The target is an ACT domain-containing protein from Intrasporangiaceae.

Target sequence: MATRAFVVPGAAEGATVLEVRSRDRVGLLYDLGRCLAAAGLSVRSAHIATYAGQTLDTFYLTEPRGGQLSPGRVAATVAAVIDCCDG

Starting antibody Fv, numbered sequentially along each chain: VH: EVQLVESGGGLVQPGGSLRLSCAASGFDFDLYYMHWVRQAPGKGLEWVAYINPNSGVTSYADSVKGRFTISADTSKNTAYLQMNSLRAEDTAVYYCARSPMFPTETVKDYDLDTLDYWGQGTLVTVSS VL: DIQMTQSPSSLSASVGDRVTITCRASQSISNYLAWYQQKPGKAPKLLIYSASSLQSGVPSRFSGSRSGTDFTLTISSLQPEDFATYYCQQDYQFPYTFGQGTKVEIK

Backbone model:
Amino acid sequence: MATRAFVVPGAAEGATVLEVRSRDRVGLLYDLGRCLAAAGLSVRSAHIATYAGQTLDTFYLTEPRGGQLSPGRVAATVAAVIDCCDG
Amino acid sequence: EVQLVESGGGLVQPGGSLRLSCAASGFDFDLYYMHWVRQAPGKGLEWVAYINPNSGVTSYADSVKGRFTISADTSKNTAYLQMNSLRAEDTAVYYCARSPMFPTETVKDYDLDTLDYWGQGTLVTVSS
Amino acid sequence: DIQMTQSPSSLSASVGDRVTITCRASQSISNYLAWYQQKPGKAPKLLIYSASSLQSGVPSRFSGSRSGTDFTLTISSLQPEDFATYYCQQDYQFPYTFGQGTKVEIK
């Protein structure tokens, strides 16, 4: 199963909401956390759902100073998250 | 058998309010996103709103933001659209539709965000 | 917002004809493109997802393809029950957006 990551615009005040759908595996959430930190982002909170070996994770992301991710960072973050989950 | 049944449409004056319901059955409601899509008479389709019933995350079209609220009650397998400050341009048939959160027999791994089942629609008319 | 430009807006064809409908996205949407059929007075029905994957229960005369940001729905041999309006829709990012529709009339 290919990973999908997408932004839900306007879903939160002061944070960018990213939904990530992937095949679950040992270490996936740890790898995602490292990936997001390496991208220079803070995770304000997350919601995790799993079903039949698949995961749907909702991340509330901020820039290090707080606030929404800048537009250029959104695209890079989506790509990095996909690579991280598939890697 | 999958069913989505919309209700709550009707005639309302500008500035008024309506609450639409979408009663779901025949599938596990917790495994699907819920959407509202509308179609003005003789016109095309316009996506209106989305909800993830598990996380509570929502998204709206700009045309309805601030006036409409989508919600879901998983204990009743029902999605709702609260429509406030209605305008003439909100006149449309309102469809509820679902998209899978996880792969299904009918929608495979690669594009789970398709609207794979639609209700019959309910007509909202906003007129003086 | 991602604009979906669909063409033609309408067409007339005979039973047995090959029919082609196109949809262009205003930016890359990968394969996140669906096709719906809507008959008068009815809700839309999913035909194609992921640009080219046939939904279960949909006749094999329907097919979808992608070339960059151009997407095509093809009906290989038009049948009387295919009289309908067809919509493309991107589900790459919110807000989801539809093409304006193509009405197919059988003559």

All structures and outcomes here are computed predictions, with no experimental check.

## Round 1: heavy S55N + light D91E + light F94Y

The predicted effect of this combination on binding is strongly unfavorable. In the starting design, heavy S55 rests against target H47, light D91 makes a backbone hydrogen bond with target R4, and light F94 covers target F6, V8 and P9. A tyrosine hydroxyl may suit that nonpolar patch poorly, but the variant cannot be placed reliably and no single mutation can be blamed. The start remains the working design.

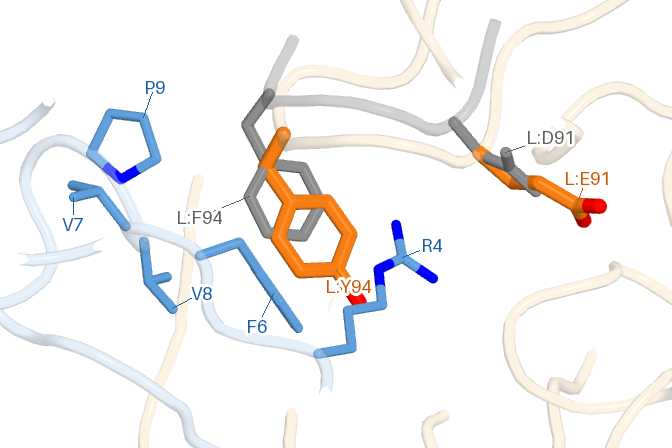
Light F94Y and light D91E near target R4, F6, V8 and P9, with old side chains gray, new ones orange and target residues blue. Throughout, dashed lines are the polar contacts of just the one model drawn; only those that persist from model to model count as bonds in the text.

## Round 2: heavy Y33N

If heavy Y33N is introduced, binding is expected to suffer badly, so it is dropped. The tyrosine hydrogen-bonds to target E19 and R21 and leans on target L56. Asparagine is probably too short to reach these partners, though the variant gives no dependable structure to check.

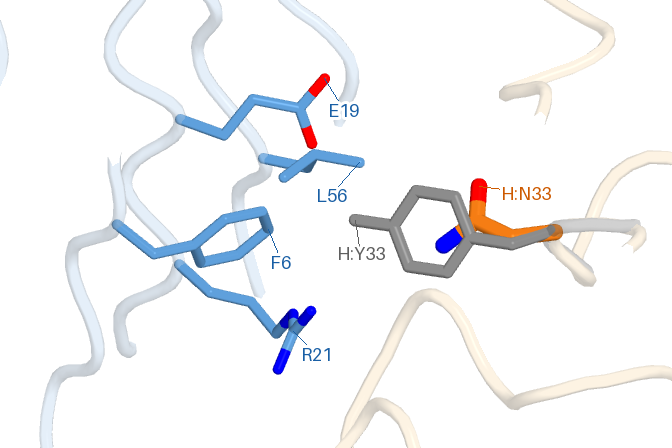
Heavy Y33N overlaid on the earlier pose, with target F6, E19, R21 and L56.

## Round 3: heavy Y50H + heavy S55Q + light Y32D

This trio is likely a major setback for modelled binding and is discarded. Heavy Y50 touches target V8 and hydrogen-bonds to target E19, heavy S55 meets target H47, and light Y32 lies against target R4. Losing both tyrosines could loosen two parts of the interface at once, but the new contacts are uncertain.

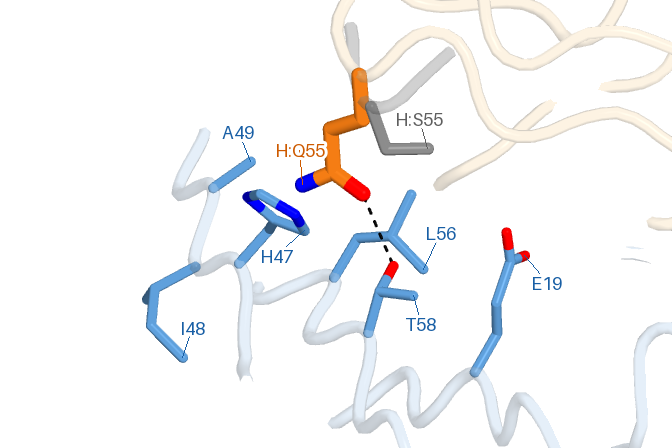
Heavy S55Q with target E19, H47, L56 and T58.

## Round 4: heavy Y50H + S55Y + M101D

Against the working design, these mutations sharply lower predicted affinity, and none is kept. Besides changing heavy Y50 and S55 again, they remove heavy M101, which contacts target L56 and makes a backbone hydrogen bond with target R21. Aspartate would be a poor partner for leucine, although without a trustworthy pose or separate tests that is only a guess.

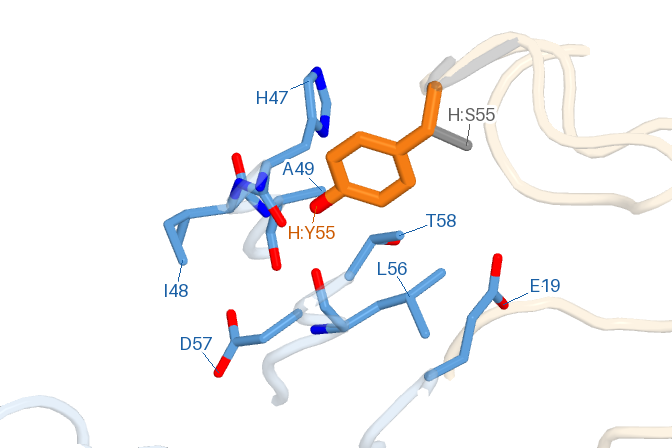
Heavy S55Y overlaid on the earlier pose, with target E19, H47, A49 and T58.

## Round 5: heavy N54Y

Heavy N54Y comes out as highly unfavorable for computed binding and is rejected. The asparagine only grazes target H47, so lost contacts hardly explain this. The variant has no clear binding mode, perhaps because a large ring does not fit here.

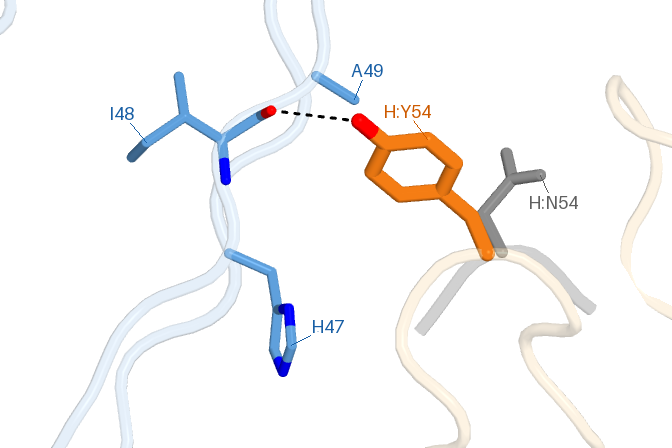
Heavy N54Y beside target H47, I48 and A49.

## Round 6: heavy V57S

With heavy V57S, the predicted verdict is severely impaired binding, so valine stays. It sits against target V8 and V17 in a small hydrophobic cluster. Serine's placement is unresolved, but a smaller, polar side chain would presumably cover those valines poorly.

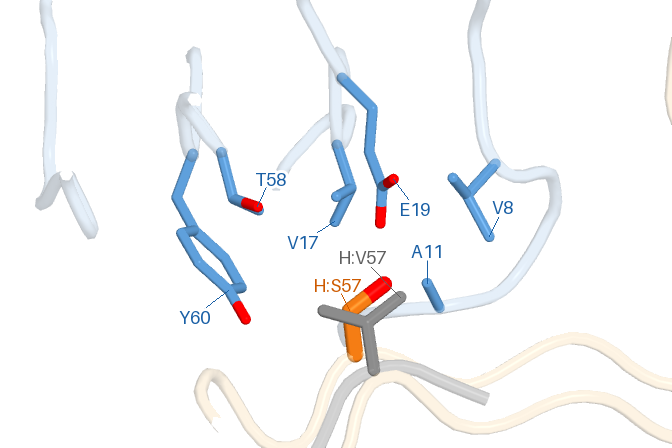
Heavy V57S with target V8, A11, V17 and Y60.

## Round 7: heavy S59G

Heavy S59G is likely a setback for predicted binding and is left out. The serine just brushes target V8 and P9, and the glycine variant has no convincing pose. Contacts explain little here, though glycine may make the local backbone too flexible.

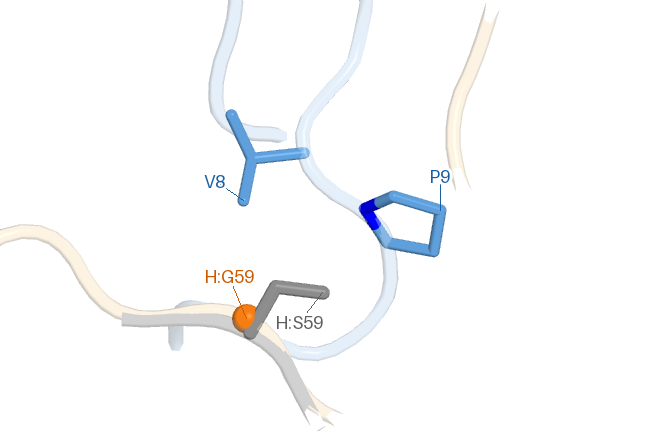
Heavy S59G near target V8 and P9.

## Round 8: heavy D109S

Heavy D109S keeps predicted affinity near that of the working design. The aspartate touches target M1, whereas serine finds no consistent partner, suggesting that this contact contributes little. The mutation is not carried forward.

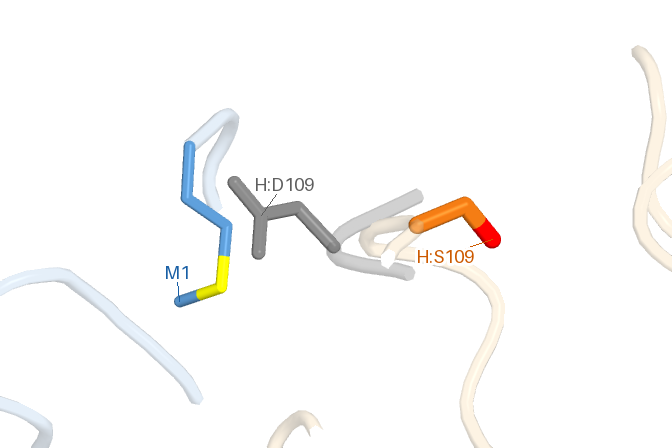
Heavy D109S with target M1.

## Round 9: heavy N52F

The computed effect of heavy N52F on binding is very unfavorable, and asparagine is retained. It hydrogen-bonds to target E19, which phenylalanine's side chain cannot do. Forcing a bulky nonpolar ring beside that carboxylate may matter more than the lost bond, but the new geometry is uncertain.

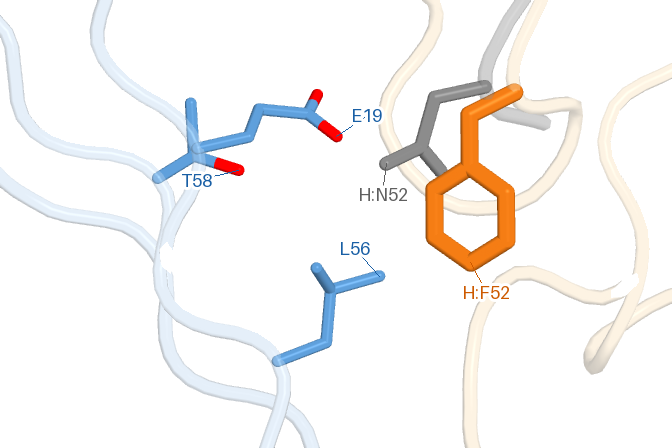
Heavy N52F overlaid on the earlier pose, with target E19, L56 and T58.

## Round 10: heavy T58I

If heavy T58I goes in, binding is expected to stay about the same. Either side chain only skims target V8 and A11. Elsewhere, heavy F102 gains contact with target A49 and T50 while heavy P103 loses target M1, with no evident net benefit. The working design keeps threonine.

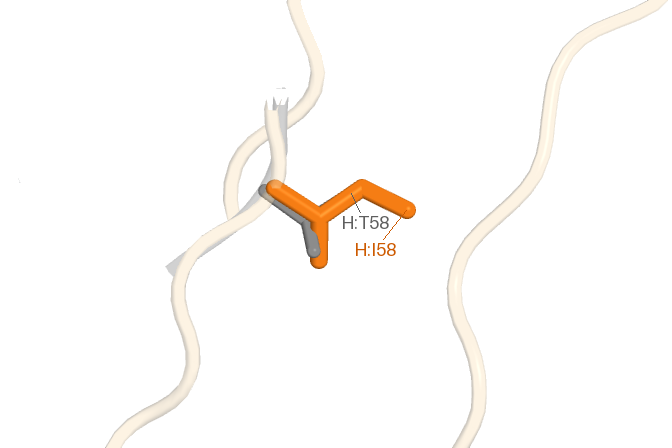
Heavy T58I, with no target residue near enough to draw.

## Round 11: heavy Y50A + D109E + D113E

This set is predicted to be a large setback and is not adopted. Alanine removes the heavy Y50 side chain that meets target V8 and E19. Both glutamates preserve charge but add length, at heavy D109 beside target M1 and at heavy D113, which forms salt bridges with target R4 and R21. The missing ring or displaced bridges could be responsible, but no reliable structure distinguishes them.

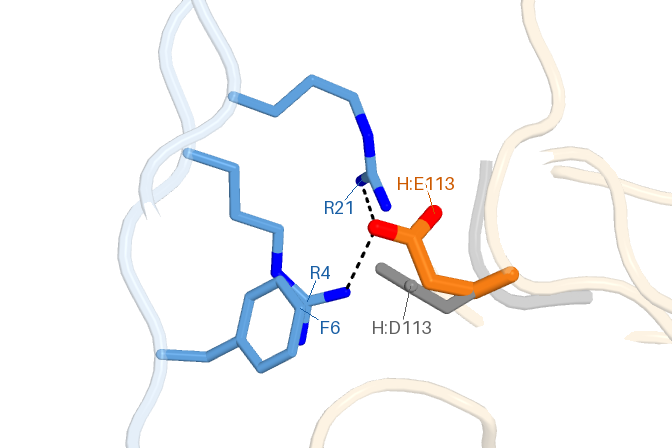
Heavy D113E with target R4, F6 and R21.

## Round 12: heavy F102S + D109I + D113Q

Relative to the working design, this combination greatly lowers modelled affinity and is set aside. Heavy F102 nestles among target Y51, Q54, T55 and L56, a space serine is unlikely to fill. Glutamine removes the charge facing target R4 and R21, and isoleucine changes the neighbor of target M1. The variant's pose is unsettled, and the effects cannot be separated.

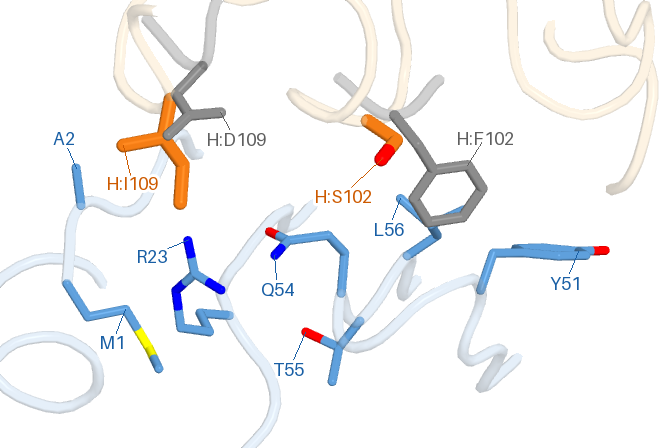
Heavy F102S and D109I with target M1, Y51, Q54, T55 and L56.

## Round 13: heavy S55L

Heavy S55L has a favorable predicted effect on binding and joins the working design. Leucine keeps serine's contact with target H47 and also reaches target T58, so extra buried surface is a plausible reason.

Its neighbors adjust too. Heavy Y33 now lies against target E19 instead of target L56, heavy V57 loses target V17, and heavy N52 loses its hydrogen bond to target E19. That bond is apparently dispensable in this setting.

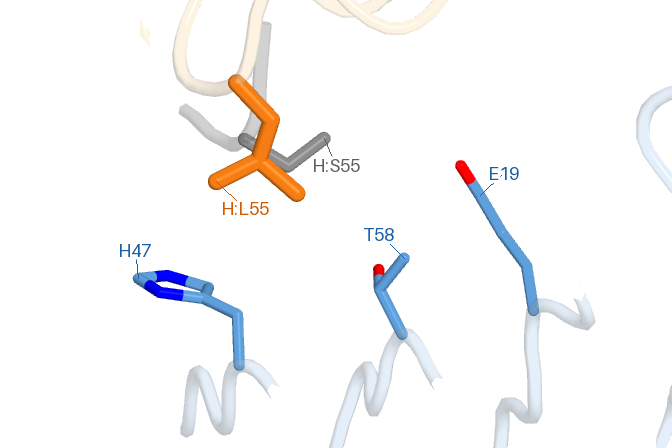
Heavy S55L with target E19, H47 and T58.

## Round 14: heavy Y33R + N54D + L55S

When these three are introduced, the predicted verdict is a large improvement in binding. This becomes the working design, with heavy position 55 back to serine.

Heavy R33 forms a salt bridge with target E19 where tyrosine offered a hydrogen bond and packing, although it also brings positive charge close to target R21. Heavy D54 hydrogen-bonds to target H47, whereas asparagine had no stable contact. Heavy S55 still touches target H47 but gives up target T58.

Elsewhere, heavy V57 regains target V17, heavy M101 its backbone hydrogen bond with target R21, and heavy D109 its contact with target M1. Heavy Y110 leaves target M1, and light F94 leaves target V8 and P9. The new polar pairings probably drive the gain, but neither is tested alone.

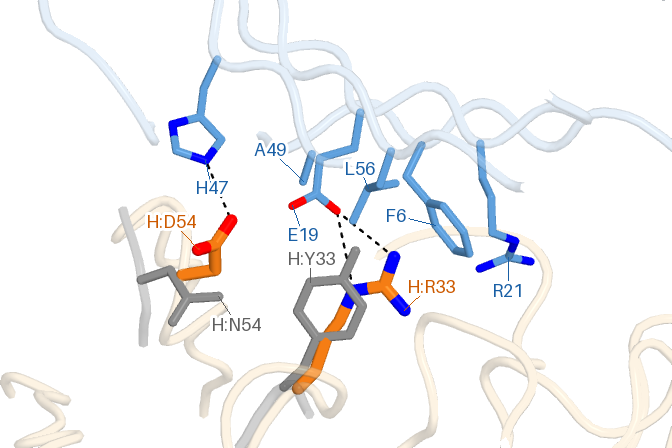
Heavy Y33R and N54D with target E19, R21, H47 and L56.

## Round 15: heavy D113K

Heavy D113K is likely a severe setback for computed binding, so aspartate remains. Both residues contact target F6, but lysine trades the salt bridges with target R4 and R21 for one with target E19. Heavy M101 also loses its backbone bond with target R21, and heavy L112 loses target M1.

Light F94 recovers target P9 and heavy R33 is no longer close to target R21, yet these changes do not compensate. The target's arginine pair appears to need an acidic partner.

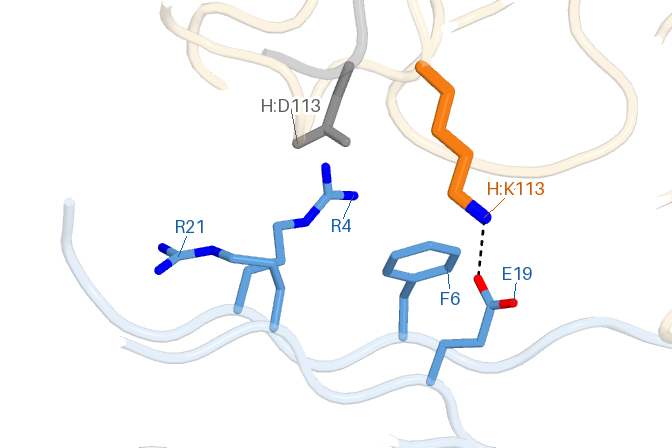
Heavy D113K with target R4, F6, E19 and R21.

## Round 16: heavy L112M

With the working design as the baseline, heavy L112M lowers predicted affinity and is not kept. Leucine touches both target M1 and R21, while methionine retains only target R21. The branched side chain may fill this space better than a flexible, linear one.

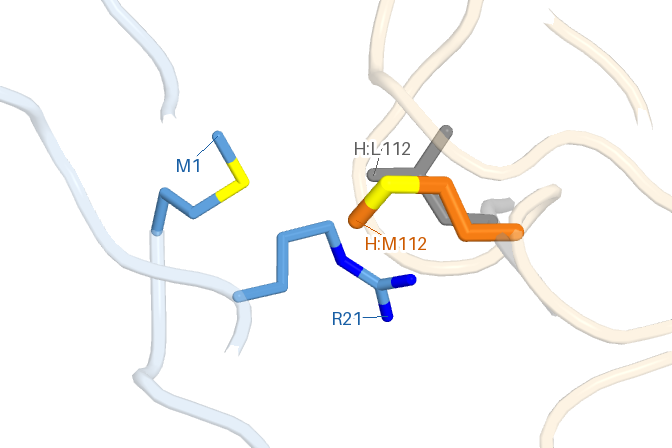
Heavy L112M with target M1 and R21.

## What this target wants

The best design overall comes from round 14. It differs from the start by heavy Y33R + N54D and is predicted to bind far better, with moderate confidence in the modelled interface.

Final design: VH: EVQLVESGGGLVQPGGSLRLSCAASGFDFDLYRMHWVRQAPGKGLEWVAYINPDSGVTSYADSVKGRFTISADTSKNTAYLQMNSLRAEDTAVYYCARSPMFPTETVKDYDLDTLDYWGQGTLVTVSS VL: DIQMTQSPSSLSASVGDRVTITCRASQSISNYLAWYQQKPGKAPKLLIYSASSLQSGVPSRFSGSRSGTDFTLTISSLQPEDFATYYCQQDYQFPYTFGQGTKVEIK

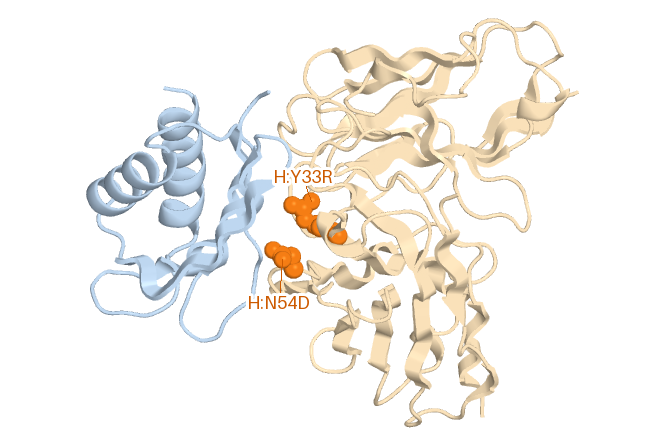
The whole final complex, with the target pale blue, the binder pale orange and side chains that differ from the start as orange spheres.

The predictions favor matched charges around target E19, R4 and R21: arginine at heavy 33 for the glutamate and aspartate at heavy 113 for the arginines. Beside target H47, they favor aspartate at heavy 54, seen only together with heavy R33. Leucine at heavy 55 helps on its own but is untested with that pair.

Around this polar center, the favored design keeps aromatics at heavy 50 and 102 and hydrophobic side chains at heavy 57, 101 and 112. Light Y32, D91 and Y92 hold target R4, and light F94 covers target F6. Of these supporting positions, only heavy 57 and 112 are tested individually.

The predictions argue against large rings at heavy 52 or 54, shrinking heavy 33 or 57 to a small polar residue, glycine at heavy 59, methionine at heavy 112 and charge reversal at heavy 113.